Substitutions in a nanobody directed at the antidote protein HigA

The nanobody covers a mostly helical surface of its target, a bacterial HigA family addiction module antidote protein. This surface combines an acidic stretch, a hydrophobic patch and the loop at the amino terminus. All structures and changes in binding described here come from computation, not from measurement.

Target sequence: MLDNIHPGEVLMEEFLQAYGISQNRLGREIGMSPRAINEIVHGKRSITANSALRIAKFFGTSPEFWLNLQTSYDLEEAAKTVDLKGIKAVLAGGAGGINALEVREKDPGYASKSGAKDLKRRGKI

Starting nanobody: DVQLQASGGGSVQAGGSLRLSCVASQNFYNMNAMGWYRQVPGSQRERVALILQEITLYAGSVEGRFTISRDNAKNSIYLQMNNLKPEDSAVYYCRARNSYDYWGQGTQVTVSS

The two are predicted to dock like this:
Amino acid sequence: MLDNIHPGEVLMEEFLQAYGISQNRLGREIGMSPRAINEIVHGKRSITANSALRIAKFFGTSPEFWLNLQTSYDLEEAAKTVDLKGIKAVLAGGAGGINALEVREKDPGYASKSGAKDLKRRGKI
Amino acid sequence: DVQLQASGGGSVQAGGSLRLSCVASQNFYNMNAMGWYRQVPGSQRERVALILQEITLYAGSVEGRFTISRDNAKNSIYLQMNNLKPEDSAVYYCRARNSYDYWGQGTQVTVSS
Repeated sequence: MLDNIHPGEVLMEEFLQAYGISQNRLGREIGMSPRAINEIVHGKRSITANSALRIAKFFGTSPEFWLNLQTSYDLEEAAKTVDLKGIKAVLAGGAGGINALEVREKDPGYASKSGAKDLKRRGKI
Repeated sequence: DVQLQASGGGSVQAGGSLRLSCVASQNFYNMNAMGWYRQVPGSQRERVALILQEITLYAGSVEGRFTISRDNAKNSIYLQMNNLKPEDSAVYYCRARNSYDYWGQGTQVTVSS
């Protein structure tokens, strides 16, 4: 069984080491203390929305890339200790449930209006 | 448990091309990073190309010559290697990661002058 990989390892291996950027330089470039960065890369500190925005801007990723890695890590860690046996599902059988009703507004093919208008927001990574 | 199978290696003369393939035993859609690394005996593995969701990163030595791509329908990633040089000779490994880290067994690429 593989160990759960903290997003700080990805930051260290695929970004800092790969591009020859020190933790101290990263801290100066994104306005974070060297201690905060060191704790992230050693898995002692979570990547937050704030740090994800800073790291993403500097490296040219989306902030969501960093937050998705953190979320996956957190879910796997919590799954080791959270006891779910007493929780009974109310929506057995899947994703077709009640959330479908909240988008029943008839937007035929829709999006006719939103597709062009929202492109600016989705073009930023 | 995800298993990766790399293939497509072989021998070519300098200036030639090869296309590497890596097929996963399960779908790739939840992988945050996928890529190719290479290793010459006696050295550490080095990153060649990496897909991070919507961006790609290349080693400087291969930029402009190699292209990484992804086909989610086939659970595969590829490395198109053009204008190959003898220094590209190595065992090439595919890698995929989410909160876990998966490696393929590798495929040999040999480029003769």

Numbering runs sequentially along each chain and follows no antibody scheme. Initially, the binder's CDR3 lies along target residues Leu2 to Ile5 and reaches Ser72 and Glu76, while its Arg95 and Arg97 face the acidic stretch of target Glu9, Glu13 and Glu14. CDR2 covers target Phe15 and Phe65, CDR1 meets target Leu69, and framework residues Tyr37 and Arg47 bond to target Glu14. Each mutant is compared with the parent, the best design so far.

Mutant 1. Histidine in place of Asn98 in CDR3 has an unfavorable predicted effect on binding. Asn98 has no persistent contact with the target, and the mutant cannot be placed reliably, so contacts do not explain the loss.

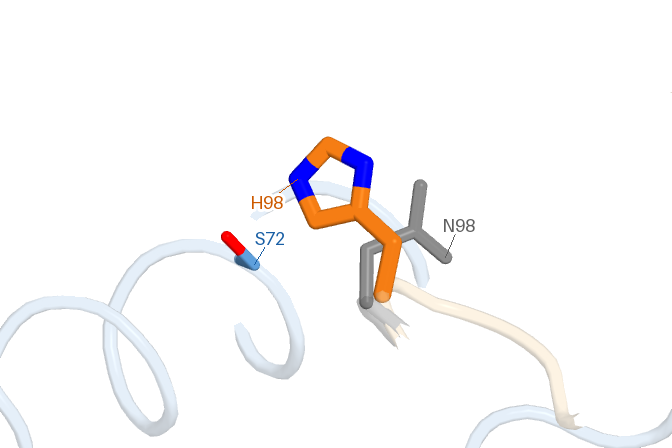
Histidine (orange) in place of Asn98 (gray) near target Ser72 (blue), with the mutant laid onto the parent's pose. Throughout, dashed lines are the polar contacts of just the one model drawn; the description keeps to bonds found in a majority of the models.

Mutant 2. With leucine in place of Ser99 in CDR3, the binder is expected to bind less tightly. Ser99 rests against target Ser72 and Glu76 and forms a backbone hydrogen bond with target Ile5. No dependable pose emerges for the mutant, but a purely hydrophobic side chain may suit this polar site poorly.

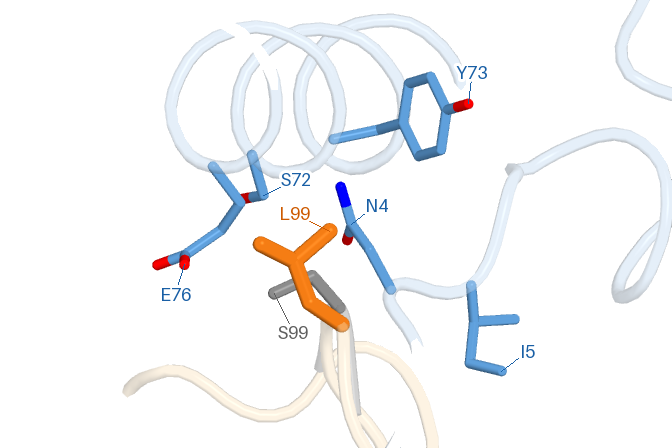
Leucine in place of Ser99, overlaid on the parent's pose, with target Asn4, Ile5, Ser72, Tyr73 and Glu76.

Mutant 3. Glutamate in place of Gln53, asparagine in place of Ser99 and lysine in place of Tyr100 are set against the parent, and predicted binding is superior. In CDR2, Glu53 keeps the contact with target Phe65 and adds hydrogen bonds to the side chain and backbone of target Ser62. In CDR3, Asn99 retains the backbone bond to Ile5 and adds hydrogen bonds to target Asn4, Glu76 and the Ser72 backbone. Lys100 has a narrower footprint than tyrosine, but bonds to the target's Leu2 backbone and turns a hydrogen bond with Glu76 into a salt bridge. Better polar pairing probably underlies the gain, though no single substitution can be credited. This mutant becomes the parent.

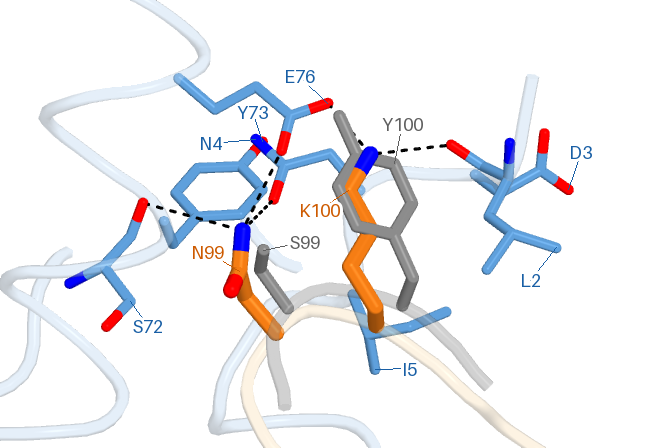
Asparagine in place of Ser99 and lysine in place of Tyr100, with target Leu2, Asn4, Ile5, Ser72 and Glu76.

Mutant 4. The mutant with aspartate in place of Ile55, tyrosine in place of Arg97 and serine in place of Tyr102 is predicted to bind far worse. In the parent, Ile55 lies against target Gly60 and Thr61, Arg97 pairs with the acidic stretch, and Tyr102 covers target Leu2. The mutant's position is uncertain, and any of these contacts could be at stake.

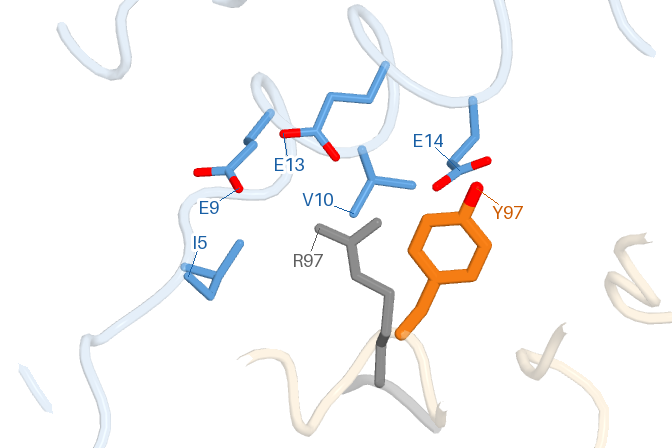
Tyrosine in place of Arg97, overlaid on the parent's pose, with target Glu9, Val10, Glu13 and Glu14.

Mutant 5. One would expect histidine in place of Asn98, now in the new parent, to give weaker binding. Asn98 only grazes target Leu69, and the mutant has no trustworthy pose to reveal a cause.

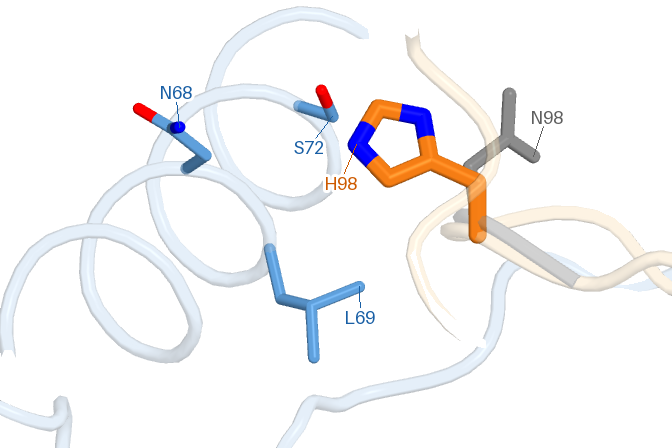
Histidine in place of Asn98, with target Asn68, Leu69 and Ser72.

Mutant 6. Arginine in place of Ile55, serine in place of Leu57 and glutamate in place of Lys100 are expected to weaken binding greatly. The original CDR2 residues touch target Gly60, Thr61 and Tyr19, and Lys100 pairs with target Glu76. Reversing that charge plausibly introduces repulsion, but the mutant cannot be positioned with confidence and the substitutions are not separated.

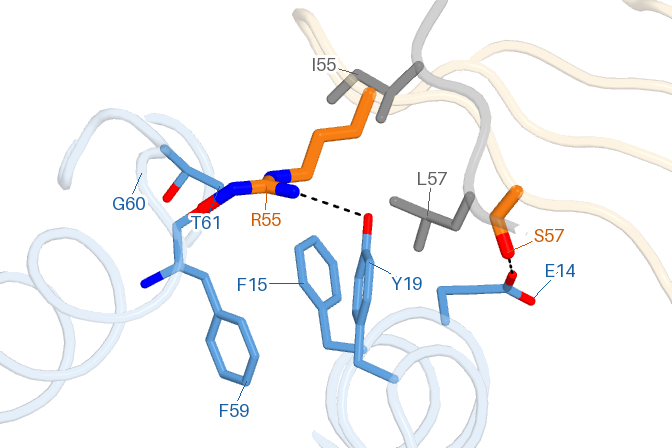
Arginine in place of Ile55 and serine in place of Leu57, with target Phe15, Tyr19, Gly60 and Thr61.

Mutant 7. Valine in place of Leu52, glutamate in place of Leu57 and tryptophan in place of Tyr102 are together about neutral for predicted binding. Although the pose shifts, each keeps its predecessor's partners on the target: Phe15 and Phe65 for Val52, Tyr19 for Glu57, and Leu2 for Trp102. These positions appear to tolerate some variation. The parent is retained.

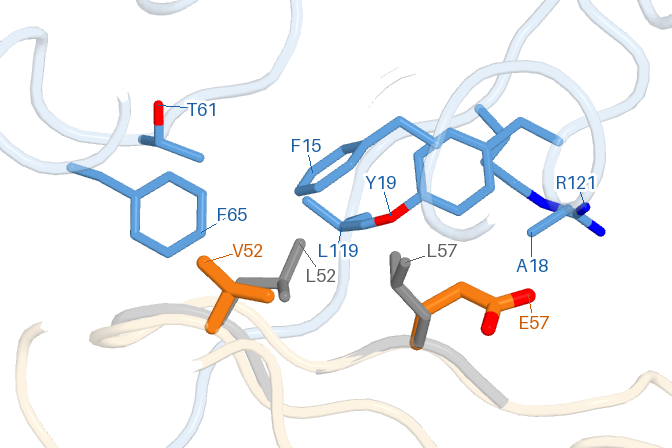
Valine in place of Leu52 and glutamate in place of Leu57 near target Phe15, Tyr19 and Phe65, with the parent laid onto the new pose.

Mutant 8. With isoleucine in place of Ala33 in CDR1, the binder is expected to bind far more tightly. Alanine makes no lasting contact, whereas isoleucine reaches target Val10 and Phe65, probably filling vacant hydrophobic space. The gain comes even though binder Asn32 loses contact with Phe65 and binder Leu52 with Phe15. This mutant becomes the parent.

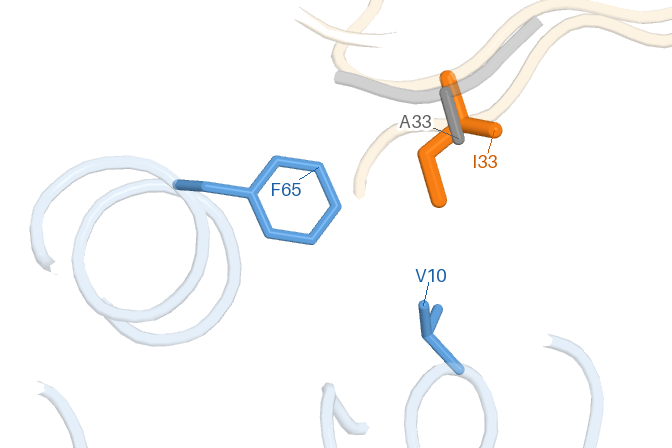
Isoleucine in place of Ala33, with target Val10 and Phe65.

Mutant 9. Glycine in place of Arg97 is compared with the parent, and its computed binding is far inferior. The salt bridges from this position to target Glu9, Glu13 and Glu14 vanish with nothing to replace them, and binder Arg95 also loses Glu13. Removing the side chain may leave a gap and make CDR3 more flexible.

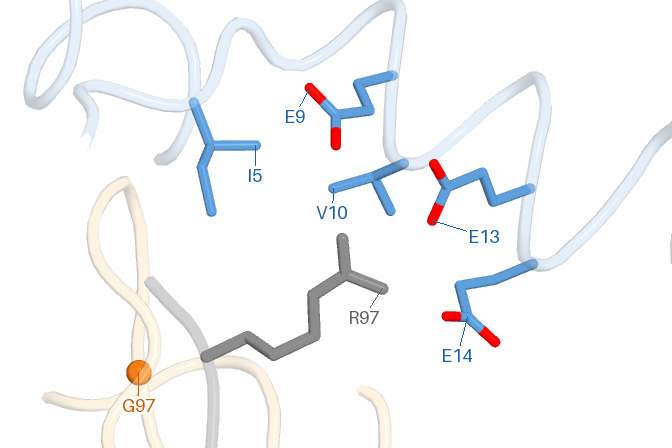
Glycine in place of Arg97, with target Glu9, Val10, Glu13 and Glu14.

Mutant 10. The mutant with leucine in place of Phe28, leucine in place of Arg97 and tyrosine in place of Asp101 binds worse in the model. Position 28 in CDR1 has no stable target contact before or after. Leu97 gives up the salt bridges and merely brushes target Val10. Tyr101 removes a negative charge near target Glu9, hydrogen bonds to that residue and meets target Ile5, while binder Ile33 loses Val10. The loss cannot be assigned to one substitution.

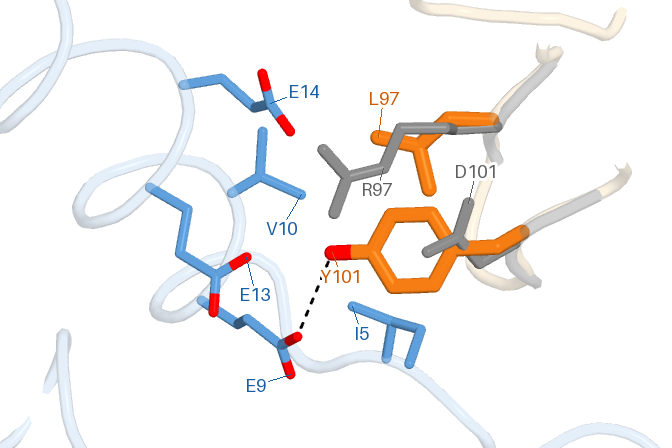
Tyrosine in place of Asp101 and leucine in place of Arg97, with target Ile5, Glu9, Val10 and Glu14.

Mutant 11. One would expect glutamine in place of Glu53, tyrosine in place of Asn99 and phenylalanine in place of Tyr102 to give much weaker binding. In the parent, Glu53 bonds to target Ser62, Asn99 to target Asn4 and Glu76, and Tyr102 touches target Leu2. A ring at position 99 may be too bulky for its polar site, though without a credible pose this remains conjecture.

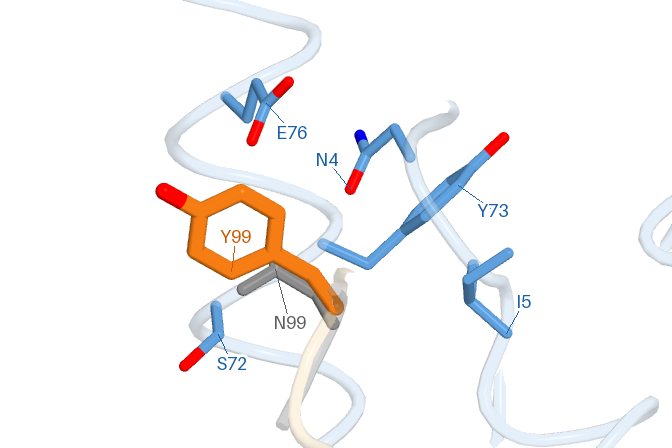
Tyrosine in place of Asn99, overlaid on the parent's pose, with target Asn4, Ile5, Ser72, Tyr73 and Glu76.

Mutant 12. Tyrosine in place of Asp101, on its own, is expected to weaken binding greatly. It removes the like charge near target Glu9 and contacts target Ile5. However, binder residues Ile33, Arg47 and Arg95 lose their contacts with target Val10, Tyr19 and Glu13, respectively, suggesting that the ring unsettles the wider interface.

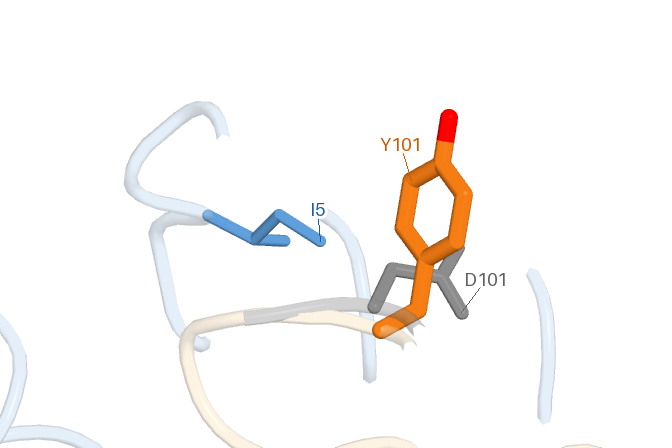
Tyrosine in place of Asp101, with target Ile5.

Mutant 13. Lysine in place of Arg97, alanine in place of Asp101 and glutamine in place of Tyr102 have a strongly unfavorable predicted effect. Lysine preserves the positive charge facing the acidic stretch, alanine removes a negative one, and glutamine replaces the ring over target Leu2. No reliable pose is obtained, so the cause is unclear, but favorable charge alone seems insufficient.

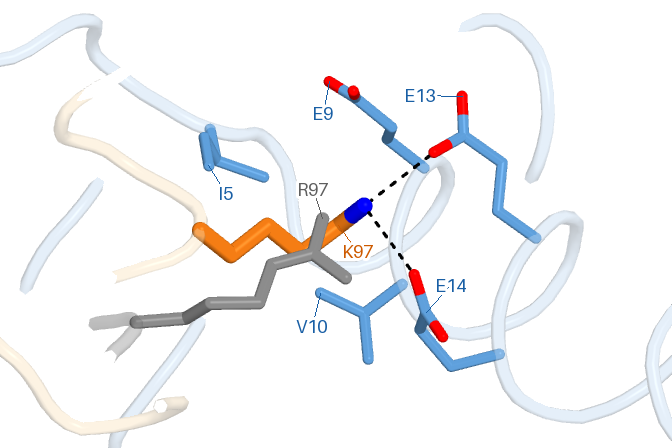
Lysine in place of Arg97, with target Glu9, Glu13 and Glu14.

Mutant 14. With isoleucine in place of Leu52 and leucine in place of Arg97, the binder is expected to bind more tightly. Ile52 contacts both target Phe15 and Phe65, where leucine reaches only Phe65. Leu97 trades the salt bridges for packing against target Glu14. Binder Ile33 exchanges Val10 for Glu14, and binder Asn32 gains a hydrogen bond to the Phe65 backbone, while framework hydrogen bonds to Glu14 are lost. Closer packing may compensate for the missing charge, which glycine at position 97 cannot offer, but neither substitution is tested alone. This mutant becomes the parent.

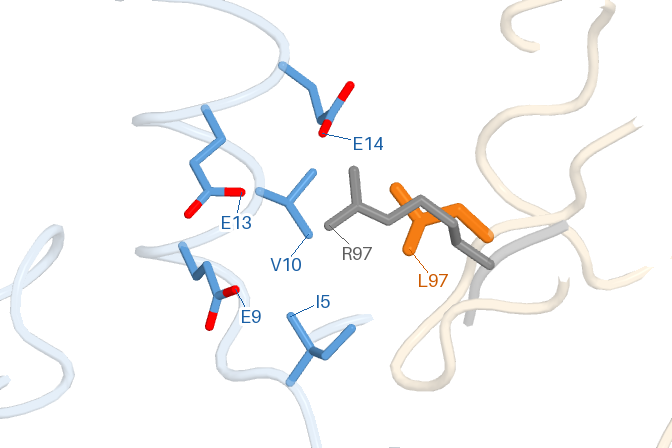
Leucine in place of Arg97, with target Glu9, Val10, Glu13 and Glu14.

Mutant 15. Histidine in place of Asn98 is set against this parent, and predicted binding is inferior. Asparagine skims target Val10 and Leu69, and histidine skims Leu69 and Ser72. Such faint contacts do not explain the result; an effect on loop shape is possible.

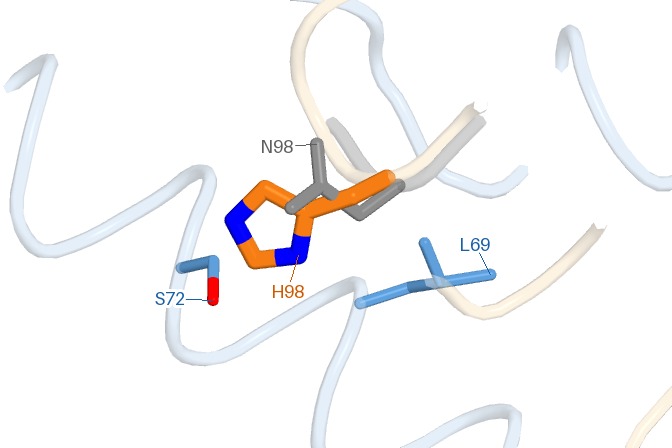
Histidine in place of Asn98, with target Leu69 and Ser72.

Mutant 16. The mutant with tyrosine in place of Asp101 is computed to bind far worse. Aspartate only lightly touches target Leu2 and Ile5, whereas tyrosine rests on Ile5 and hydrogen bonds to target Glu9. Yet the binder loses the Asn32 bond to the Phe65 backbone, the Leu97 contact with Glu14 and the Lys100 bond to the Leu2 backbone. A local gain again appears to cost contacts elsewhere.

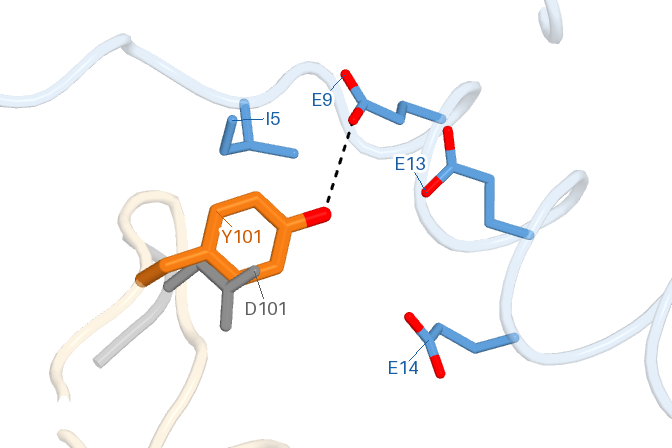
Tyrosine in place of Asp101, with target Ile5, Glu9, Glu13 and Glu14.

The best design overall is mutant 14, which carries Ile33, Ile52, Glu53, Leu97, Asn99 and Lys100. Its interface is modelled with confidence, and it is predicted to bind far better than the starting nanobody.

Final nanobody: DVQLQASGGGSVQAGGSLRLSCVASQNFYNMNIMGWYRQVPGSQRERVALIIEEITLYAGSVEGRFTISRDNAKNSIYLQMNNLKPEDSAVYYCRALNNKDYWGQGTQVTVSS

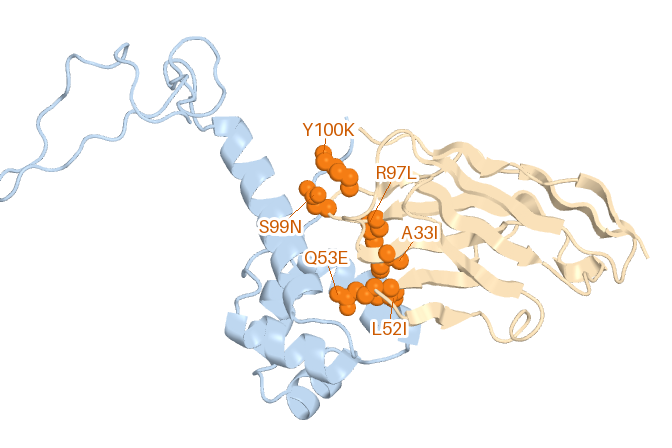
The final complex, with the target in pale blue, the binder in pale orange and side chains that differ from the start as orange spheres.

The predictions favor branched hydrophobic side chains at binder positions 33 and 52, over the target's Phe65 and Phe15, with isoleucine at 33 giving the clearest single gain. Beside them, binder Asn32 and Glu53 supply hydrogen bonds to the target's Phe65 backbone and Ser62. At target Glu14, the favored arrangement is a salt bridge from Arg95 and a substantial side chain at position 97, where leucine serves in company with Ile52. Near the target's amino terminus and Glu76, the model prefers a compact hydrogen-bonding residue at 99, a positive one at 100 and an aromatic ring at 102 over Leu2. It disfavors glycine at 97, histidine at 98, leucine at 99 and tyrosine at 101, and, less certainly because they appear only in combinations, tyrosine at 99 and glutamate at 100.